User: What chemical problem does this site on a Peptidase C39 domain-containing protein from Pseudomonadota pose for a minibinder?

Target: MFNDNPVVYGKIKLQSWKARRDFNIVKQDLDFSCGAASVATLLNNFYGQKLTEEEVLEKLGKEQMRASFEDMRRIMPDLGFEAKGYALSFEQLAQLKIPVIVYLKYRKDDHFSVLRGVDGNTVLLADPSPGHVSMSRAQFLEAWQTREGNLAGKILAVVPKGRDAGGDKAFFTRSPKRQTEFAVGQVKWWRAY

Starting binder: MSEEEIEIREFIERLISALRDLGEVVAYFDPKTDEIVFKVELSKDKGPTREQVFEKLEALLNQ

In silico complex, binder last:
Amino acid sequence: MFNDNPVVYGKIKLQSWKARRDFNIVKQDLDFSCGAASVATLLNNFYGQKLTEEEVLEKLGKEQMRASFEDMRRIMPDLGFEAKGYALSFEQLAQLKIPVIVYLKYRKDDHFSVLRGVDGNTVLLADPSPGHVSMSRAQFLEAWQTREGNLAGKILAVVPKGRDAGGDKAFFTRSPKRQTEFAVGQVKWWRAY
Amino acid sequence: MSEEEIEIREFIERLISALRDLGEVVAYFDPKTDEIVFKVELSKDKGPTREQVFEKLEALLNQ
């Protein structure tokens, strides 16, 4: 009896993995800058802006303190946008058609991230710290569900003032599955004979 | 342990977890080549699973 089982070998270059993980994300450089990085990431990708974290931090004026949703909302008109905060159920979140900034809680620390994909089971984040991350609904709710009652979490919605902005609408998806040419192109087949 | 080393270890753990239902999985980081290396020995009777490995890898790389 001979073993015909295929063996799949693969190698993922660390730098290629990091490049995919961080693609199109403004990474936070400081513990308190996740809000600024999230604003830049959202506006750059979905609305075609060219912001740096530093530029957003300067507009926020929050030296060494995390920005709140109100701080982020306040600067949006100067950037050409309007923002509003909402408390949503997960079912309402799953109906979104645009990316939003989400508030997450990790051990008493406020954290902000960009939600770029959602369906009934999965959330995609473009996160200023870990980069692109997918989470199950349960994993996401554990951090996002910070309000009583109807299991509501907080978002900041951002839309252009008066006219459409440019950008990449494919940055957001309601079918959170992402194929990467890196993974397909880097996996090599090895067959035992 | 550096933050990078922790992130690599956690990715390897997720990689193994994502692929283990397809067969026996070995994965590790090779510091000489800066590569995450993996091997999956697929079950003889499970049918074609190369595409399943690719699907799981694609999902994992979106985390």
């Amino acid at each position: 009896m001979f073993n015909d089982n295929p063996v799949v070998y693969g190698k993922i270059k660390l730098q290629s993995w990091k490049a995919r993980r961080d693609f199109n994300i403004v990474k936070q450089d400081l513990d308190f800058s996740c809000g600024a990085a999230s604003v830049a990431t959202l506006l750059n990708n979905f609305y075609g802006q060219k912001l740096t974290e530093e530029e957003v931090l300067e507009k926020l004026g929050k030296e060494q303190m995390r920005a709140s949703f109100e701080d982020m909302r306040r600067i949006m008109p100067d950037l050409g946008f309007e923002a509003k905060g909402y408390a949503l159920s997960f079912e309402q979140l799953a109906q979104l058609k645009i990316p939003v900034i989400v508030y997450l809680k990790y051990r008493k620390d406020d954290h902000f991230s960009v939600l770029r994909g959602v369906d009934g089971n999965t959330v995609l984040l473009a996160d200023p710290s870990p980069g692109h991350v997918s989470m199950s609904r349960a994993q996401f709710l554990e951090a996002w569900q910070t309000r009583e009652g109807n299991l509501a979490g907080k978002i900041l919605a951002v839309v252009p003032k008066g006219r459409d902005a440019g950008g990449d609408k494919a940055f957001f998806t309601r079918s959170p599955k992402r194929q990467t040419e890196f993974a397909v192109g880097q996996v090599k087949w090895w067959r035992a004979y | 342990m550096s933050e990078e080393e922790i992130e690599i270890r956690e990715f390897i753990e997720r990689l193994i977890s994502a692929l283990r239902d397809l067969g026996e999985v070995v994965a590790y980081f090779d510091p000489k080549t800066d590569e995450i290396v993996f091997k999956v020995e697929l079950s003889k009777d499970k049918g074609p699973t190369r595409e399943q490995v690719f699907e799981k890898l694609e999902a994992l790389l979106n985390q």

Model: The target offers an exposed strand edge, whose backbone needs hydrogen-bond partners, amid a mix of greasy and positively charged side chains. The starting binder lays its second strand along target residues P6 to L14, with its helices covering the surface nearby. All structures and binding effects here come from computation, not measurement.

User: Say what the binder mutations F29I and R50M do to the interaction.

Model: They are predicted to loosen it. Binder F29 rests against target L14, and binder R50 against target W189. The pair removes an aromatic ring and a positive charge, and either might matter. The mutant cannot be placed reliably, so the starting design stays the incumbent, our best so far.

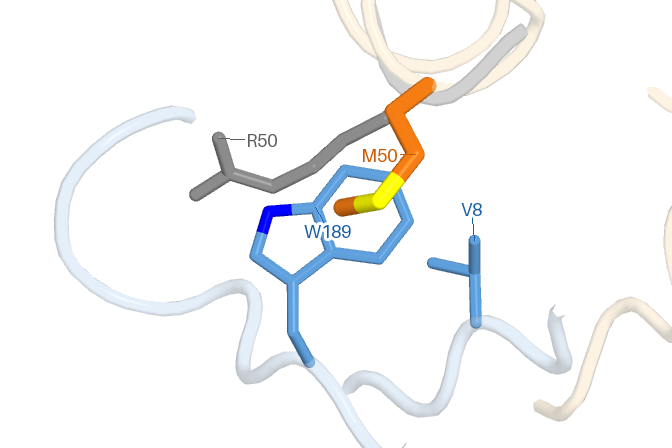
R50M is overlaid on the earlier pose near target V8 and W189, with the old side chain gray, the new one orange and target residues blue. These views use one predicted model apiece and draw its polar contacts as dashes; some don't hold up in repeat predictions, and the text doesn't count them.

User: Would F11Y with L57F be a gain or a loss?

Model: A predicted loss, so both are dropped. Binder F11, in the first helix, touches target I12 and W17, while binder L57, in the second, touches target V187. A hydroxyl or extra bulk could disturb these greasy contacts, but no dependable pose emerges to show which.

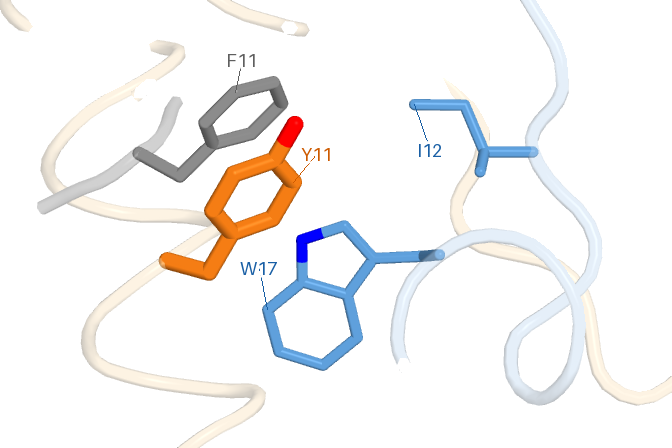
F11Y is shown with target I12 and W17.

User: Can I order R14Q without worrying about losing binding?

Model: Yes, predicted binding holds steady. Binder R14, in the first helix, has no stable partner, and glutamine only grazes target Q179. The binder shifts, its Q63 gaining a hydrogen bond to target S134 as its V37 leaves target K11. The incumbent stays.

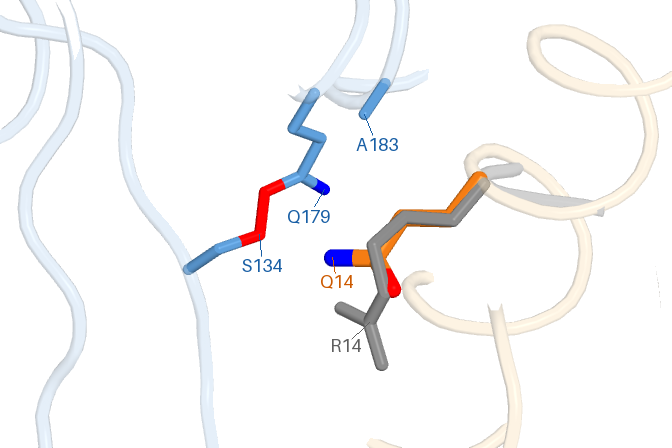
R14Q is shown near target S134, Q179 and A183, with the old binder overlaid on the new pose.

User: Do E35D and E41R damage the interface?

Model: No, binding is expected to hold. On the binder's pairing strand, D35 keeps glutamate's contacts with target K11 and K13 and adds a salt bridge to K13. Binder R41 hydrogen-bonds to the backbone of target N3, whereas glutamate merely brushed target P6 and V7. These additions bring no clear benefit, and neither mutation is kept.

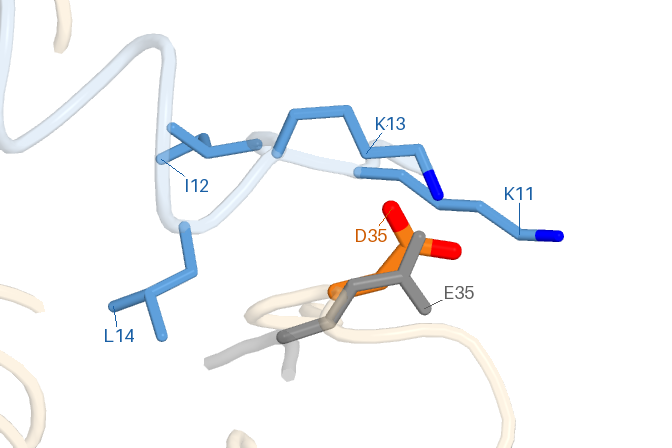
E35D is shown beside target K11, I12, K13 and L14.

User: Is this binder improved by V40A and E58Y?

Model: It appears not; predicted binding worsens. Binder V40 pairs its backbone with target V8, and binder E58 lies against target Q179. Alanine favors strands less than valine, which could weaken the pairing, but there is no trustworthy pose and tyrosine may share the blame. Both are dropped.

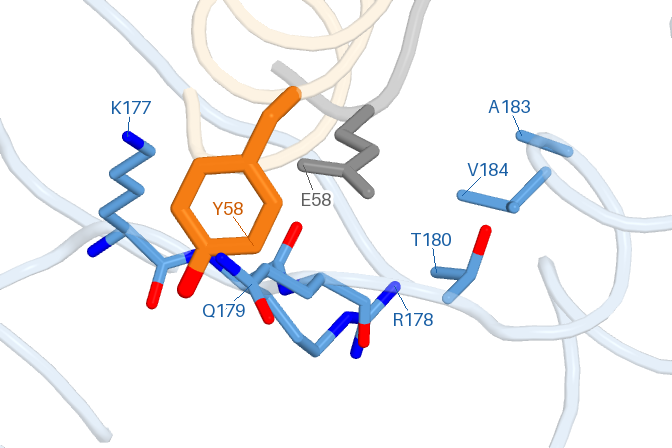
E58Y is overlaid on the earlier pose near target R178, Q179 and T180.

User: Give me a call on E35N, E41I and L57F: keep, cut, or indifferent?

Model: Keep; predicted binding improves, making this the incumbent. Binder N35 adds contact with target I12 and a hydrogen bond to the backbone of target K13. Binder I41, like the glutamate, only skims the target, though isoleucine suits a strand. Binder 57 trades target V187 for I12, which binder F11 no longer touches. Credit cannot be divided, but L57F's presence here makes F11Y the likelier cause of the earlier loss.

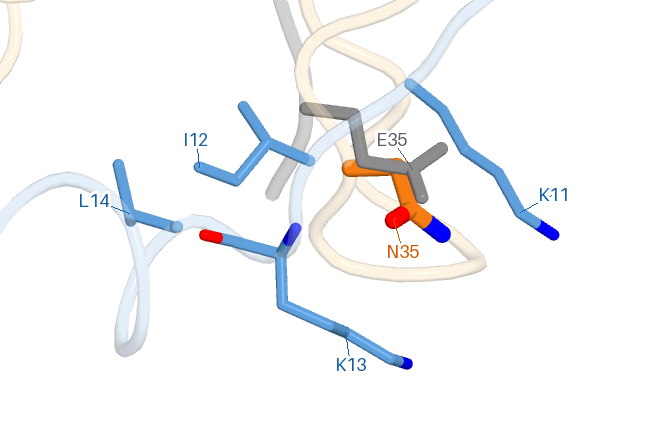
E35N is shown beside target K11, I12, K13 and L14.

User: What do R14E and I36D do to the interaction?

Model: They loosen it sharply in the prediction, leaving no credible pose, and are discarded. Binder R14 only grazes target F182, but binder I36 pairs its backbone with target I12 and leans on target W17. Aspartate is a poor strand former and costly to bury, so I suspect I36D, though it is not isolated.

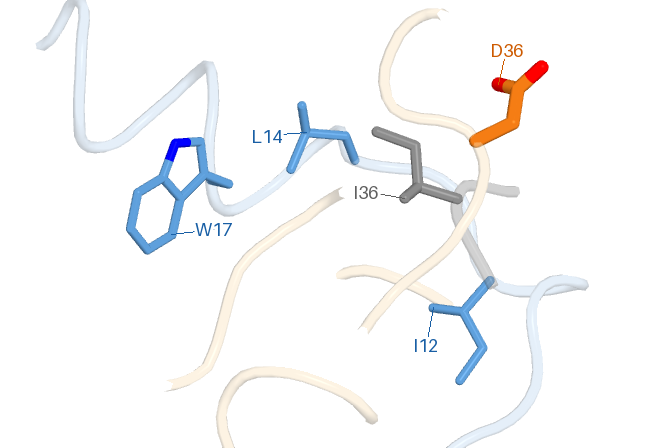
I36D is shown with target I12, L14 and W17.

User: Would E4A with V40T be a gain or a loss?

Model: A large predicted loss, so the incumbent stands. Alanine cannot make binder E4's salt bridge with target K18. Threonine keeps valine's shape at binder 40 but brings a hydroxyl beside the pairing with target V8. Either could explain why the model finds no convincing placement.

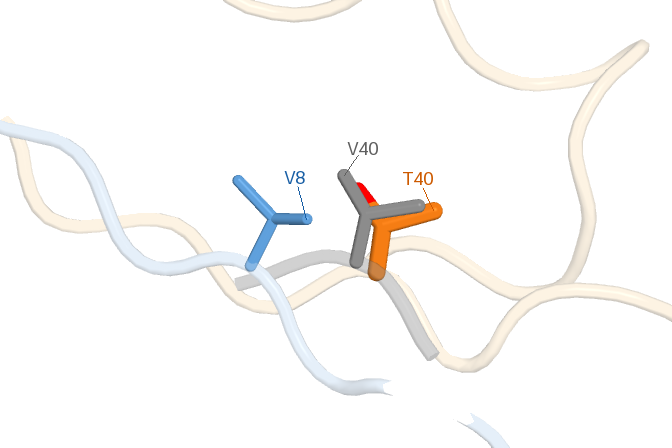
V40T is overlaid on the earlier pose beside target V8.

User: Can I safely order K39F with V40F?

Model: No, predicted binding drops steeply, and neither is kept. Binder K39 lies across target V7 and Y9, while V40 points to the strand's other face, where a ring may not fit. Without a reliable pose, that remains an inference.

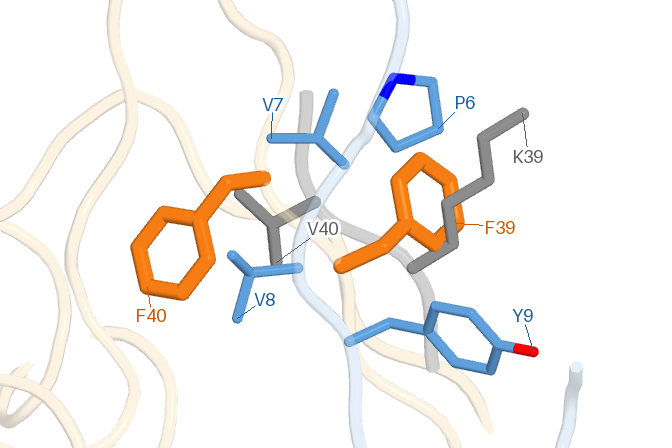
K39F and V40F are shown along target P6, V7, V8 and Y9.

User: Can you tell me whether E3Q and N35D damage the interface?

Model: No, they are predicted to help, and this becomes the incumbent. Binder D35 gives up asparagine's hydrogen bond but forms salt bridges with target K11 and K13. Binder 3 goes from no steady partner to brushing target A192. Charge pairing is a plausible cause, although D35 brought no gain alongside E41R, and E3Q may contribute.

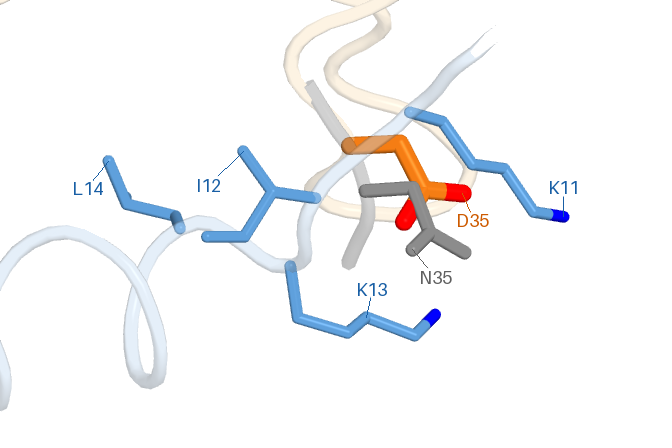
N35D is shown beside target K11, I12, K13 and L14.

User: Is this binder improved by K39W?

Model: It appears not; predicted binding barely changes, so lysine stays. Tryptophan covers the same target V7 and Y9, while binder Q63 loses touch with target Q179. Since a large ring is tolerated here, V40F looks more responsible for the earlier steep drop.

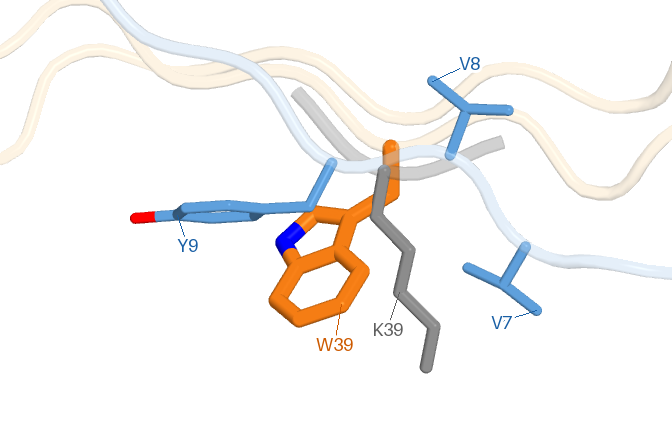
K39W is shown with target V7, V8 and Y9.

User: Keep, cut, or indifferent on D34Y with A59D?

Model: Cut; predicted binding is far worse, with no settled pose. Binder D34 starts the pairing strand, bonding backbone to backbone with target L14, and binder A59 just reaches target Q179. Aspartate may stabilize the turn into the strand, and it suits a helix less than alanine, so either mutation could hurt.

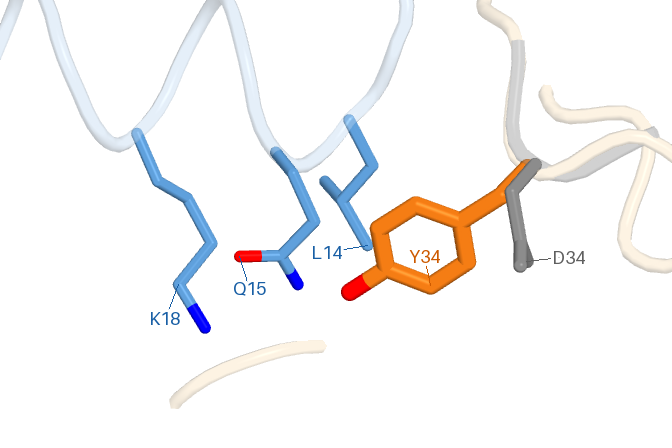
D34Y is overlaid on the earlier pose near target L14, Q15 and K18.

User: Say what R14Q does to the present incumbent.

Model: It tightens the modelled interaction and is carried forward. Where arginine only grazed target F182, the shorter, neutral glutamine settles against that ring. The same mutation was neutral in the starting binder, so its value seems to depend on the surrounding design.

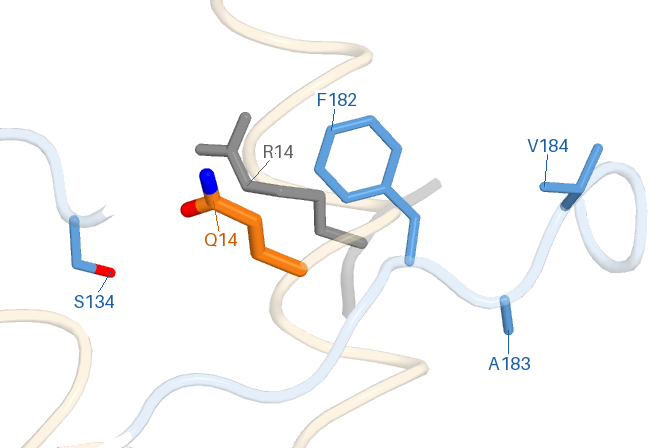
R14Q is shown near target S134, F182, A183 and V184.

User: Are E7Y and E13Q a gain or a loss?

Model: A predicted gain, and both join the incumbent. Binder 7 surrenders its salt bridge with target R21, but tyrosine lies against target S129 and P130 and hydrogen-bonds to S129 and the backbone of target W189. Binder Q3 and I6 also engage W189. Binder 13 touches target F182 before and after, so tyrosine is the likelier contributor, though not isolated.

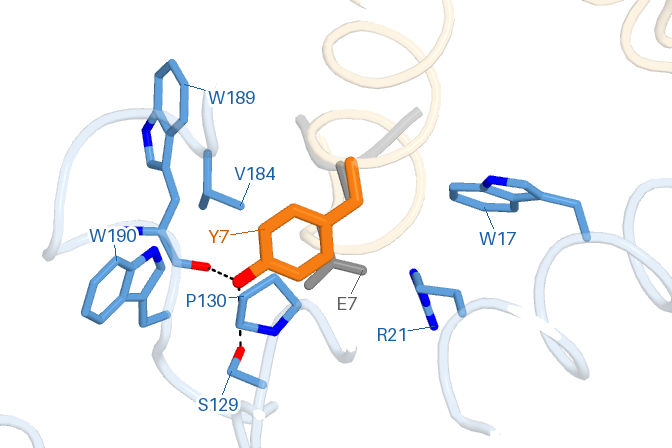
E7Y is shown with target R21, S129, P130 and W189.

User: Can I order K39Y with I41R without losing binding?

Model: No, binding is expected to drop, and both are left out. Binder Y39 keeps lysine's contacts with target V7 and Y9. Binder R41 hydrogen-bonds to the backbone of target N3 and N5, which isoleucine hardly reached. However, the binder moves: its Q3 and I6 leave target W189, and its Q14 leaves target T180. Those losses may outweigh the new bonds.

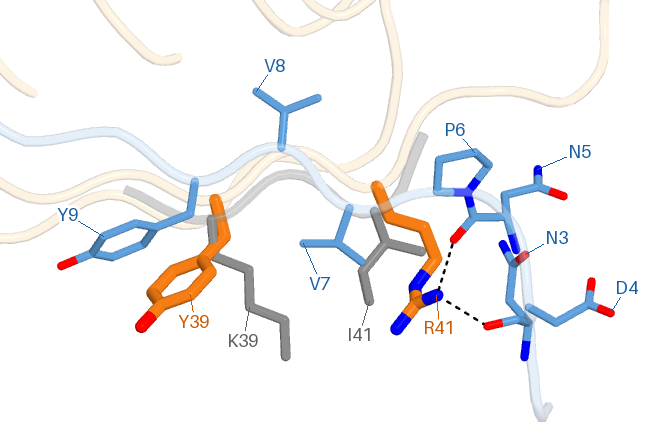
I41R and K39Y are shown along target N3, N5, V7 and Y9.

User: Which design is best overall?

Model: The one carrying E3Q, E7Y, E13Q, R14Q, E35D, E41I and L57F. It is predicted to bind far better than the start, with a confidently modelled interface.

Final binder: MSQEEIYIREFIQQLISALRDLGEVVAYFDPKTDDIVFKVILSKDKGPTREQVFEKFEALLNQ

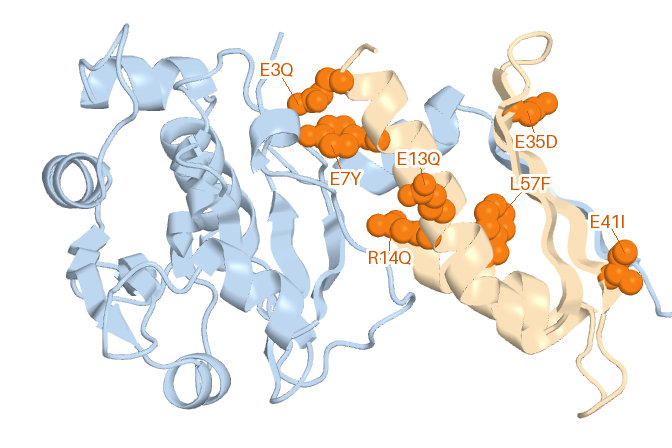
The whole final complex is shown with the target pale blue, the binder pale orange and side chains that differ from the start as orange spheres.

User: What does this target want from a binder?

Model: The predictions favor a strand whose backbone at binder 34, 36, 38, 40 and 42 pairs with target L14, I12, G10, V8 and P6. They favor branched, greasy residues at binder 36 and 40, aspartate at 35 facing target K11 and K13, and phenylalanine at 57 against target I12. Binder 39 accepts lysine or tryptophan.

On the binder's first helix, they favor E4 opposite target K18, F11 against target W17, a hydrogen-bonding aromatic at 7 near target S129 and W189, and glutamines at 13 and 14 beside target F182. Many of these preferences rest on combined mutations.

The predictions argue against a charge at binder 36, against replacing V40 or D34, and against gaining bonds at the strand's end at the cost of the first helix's contacts.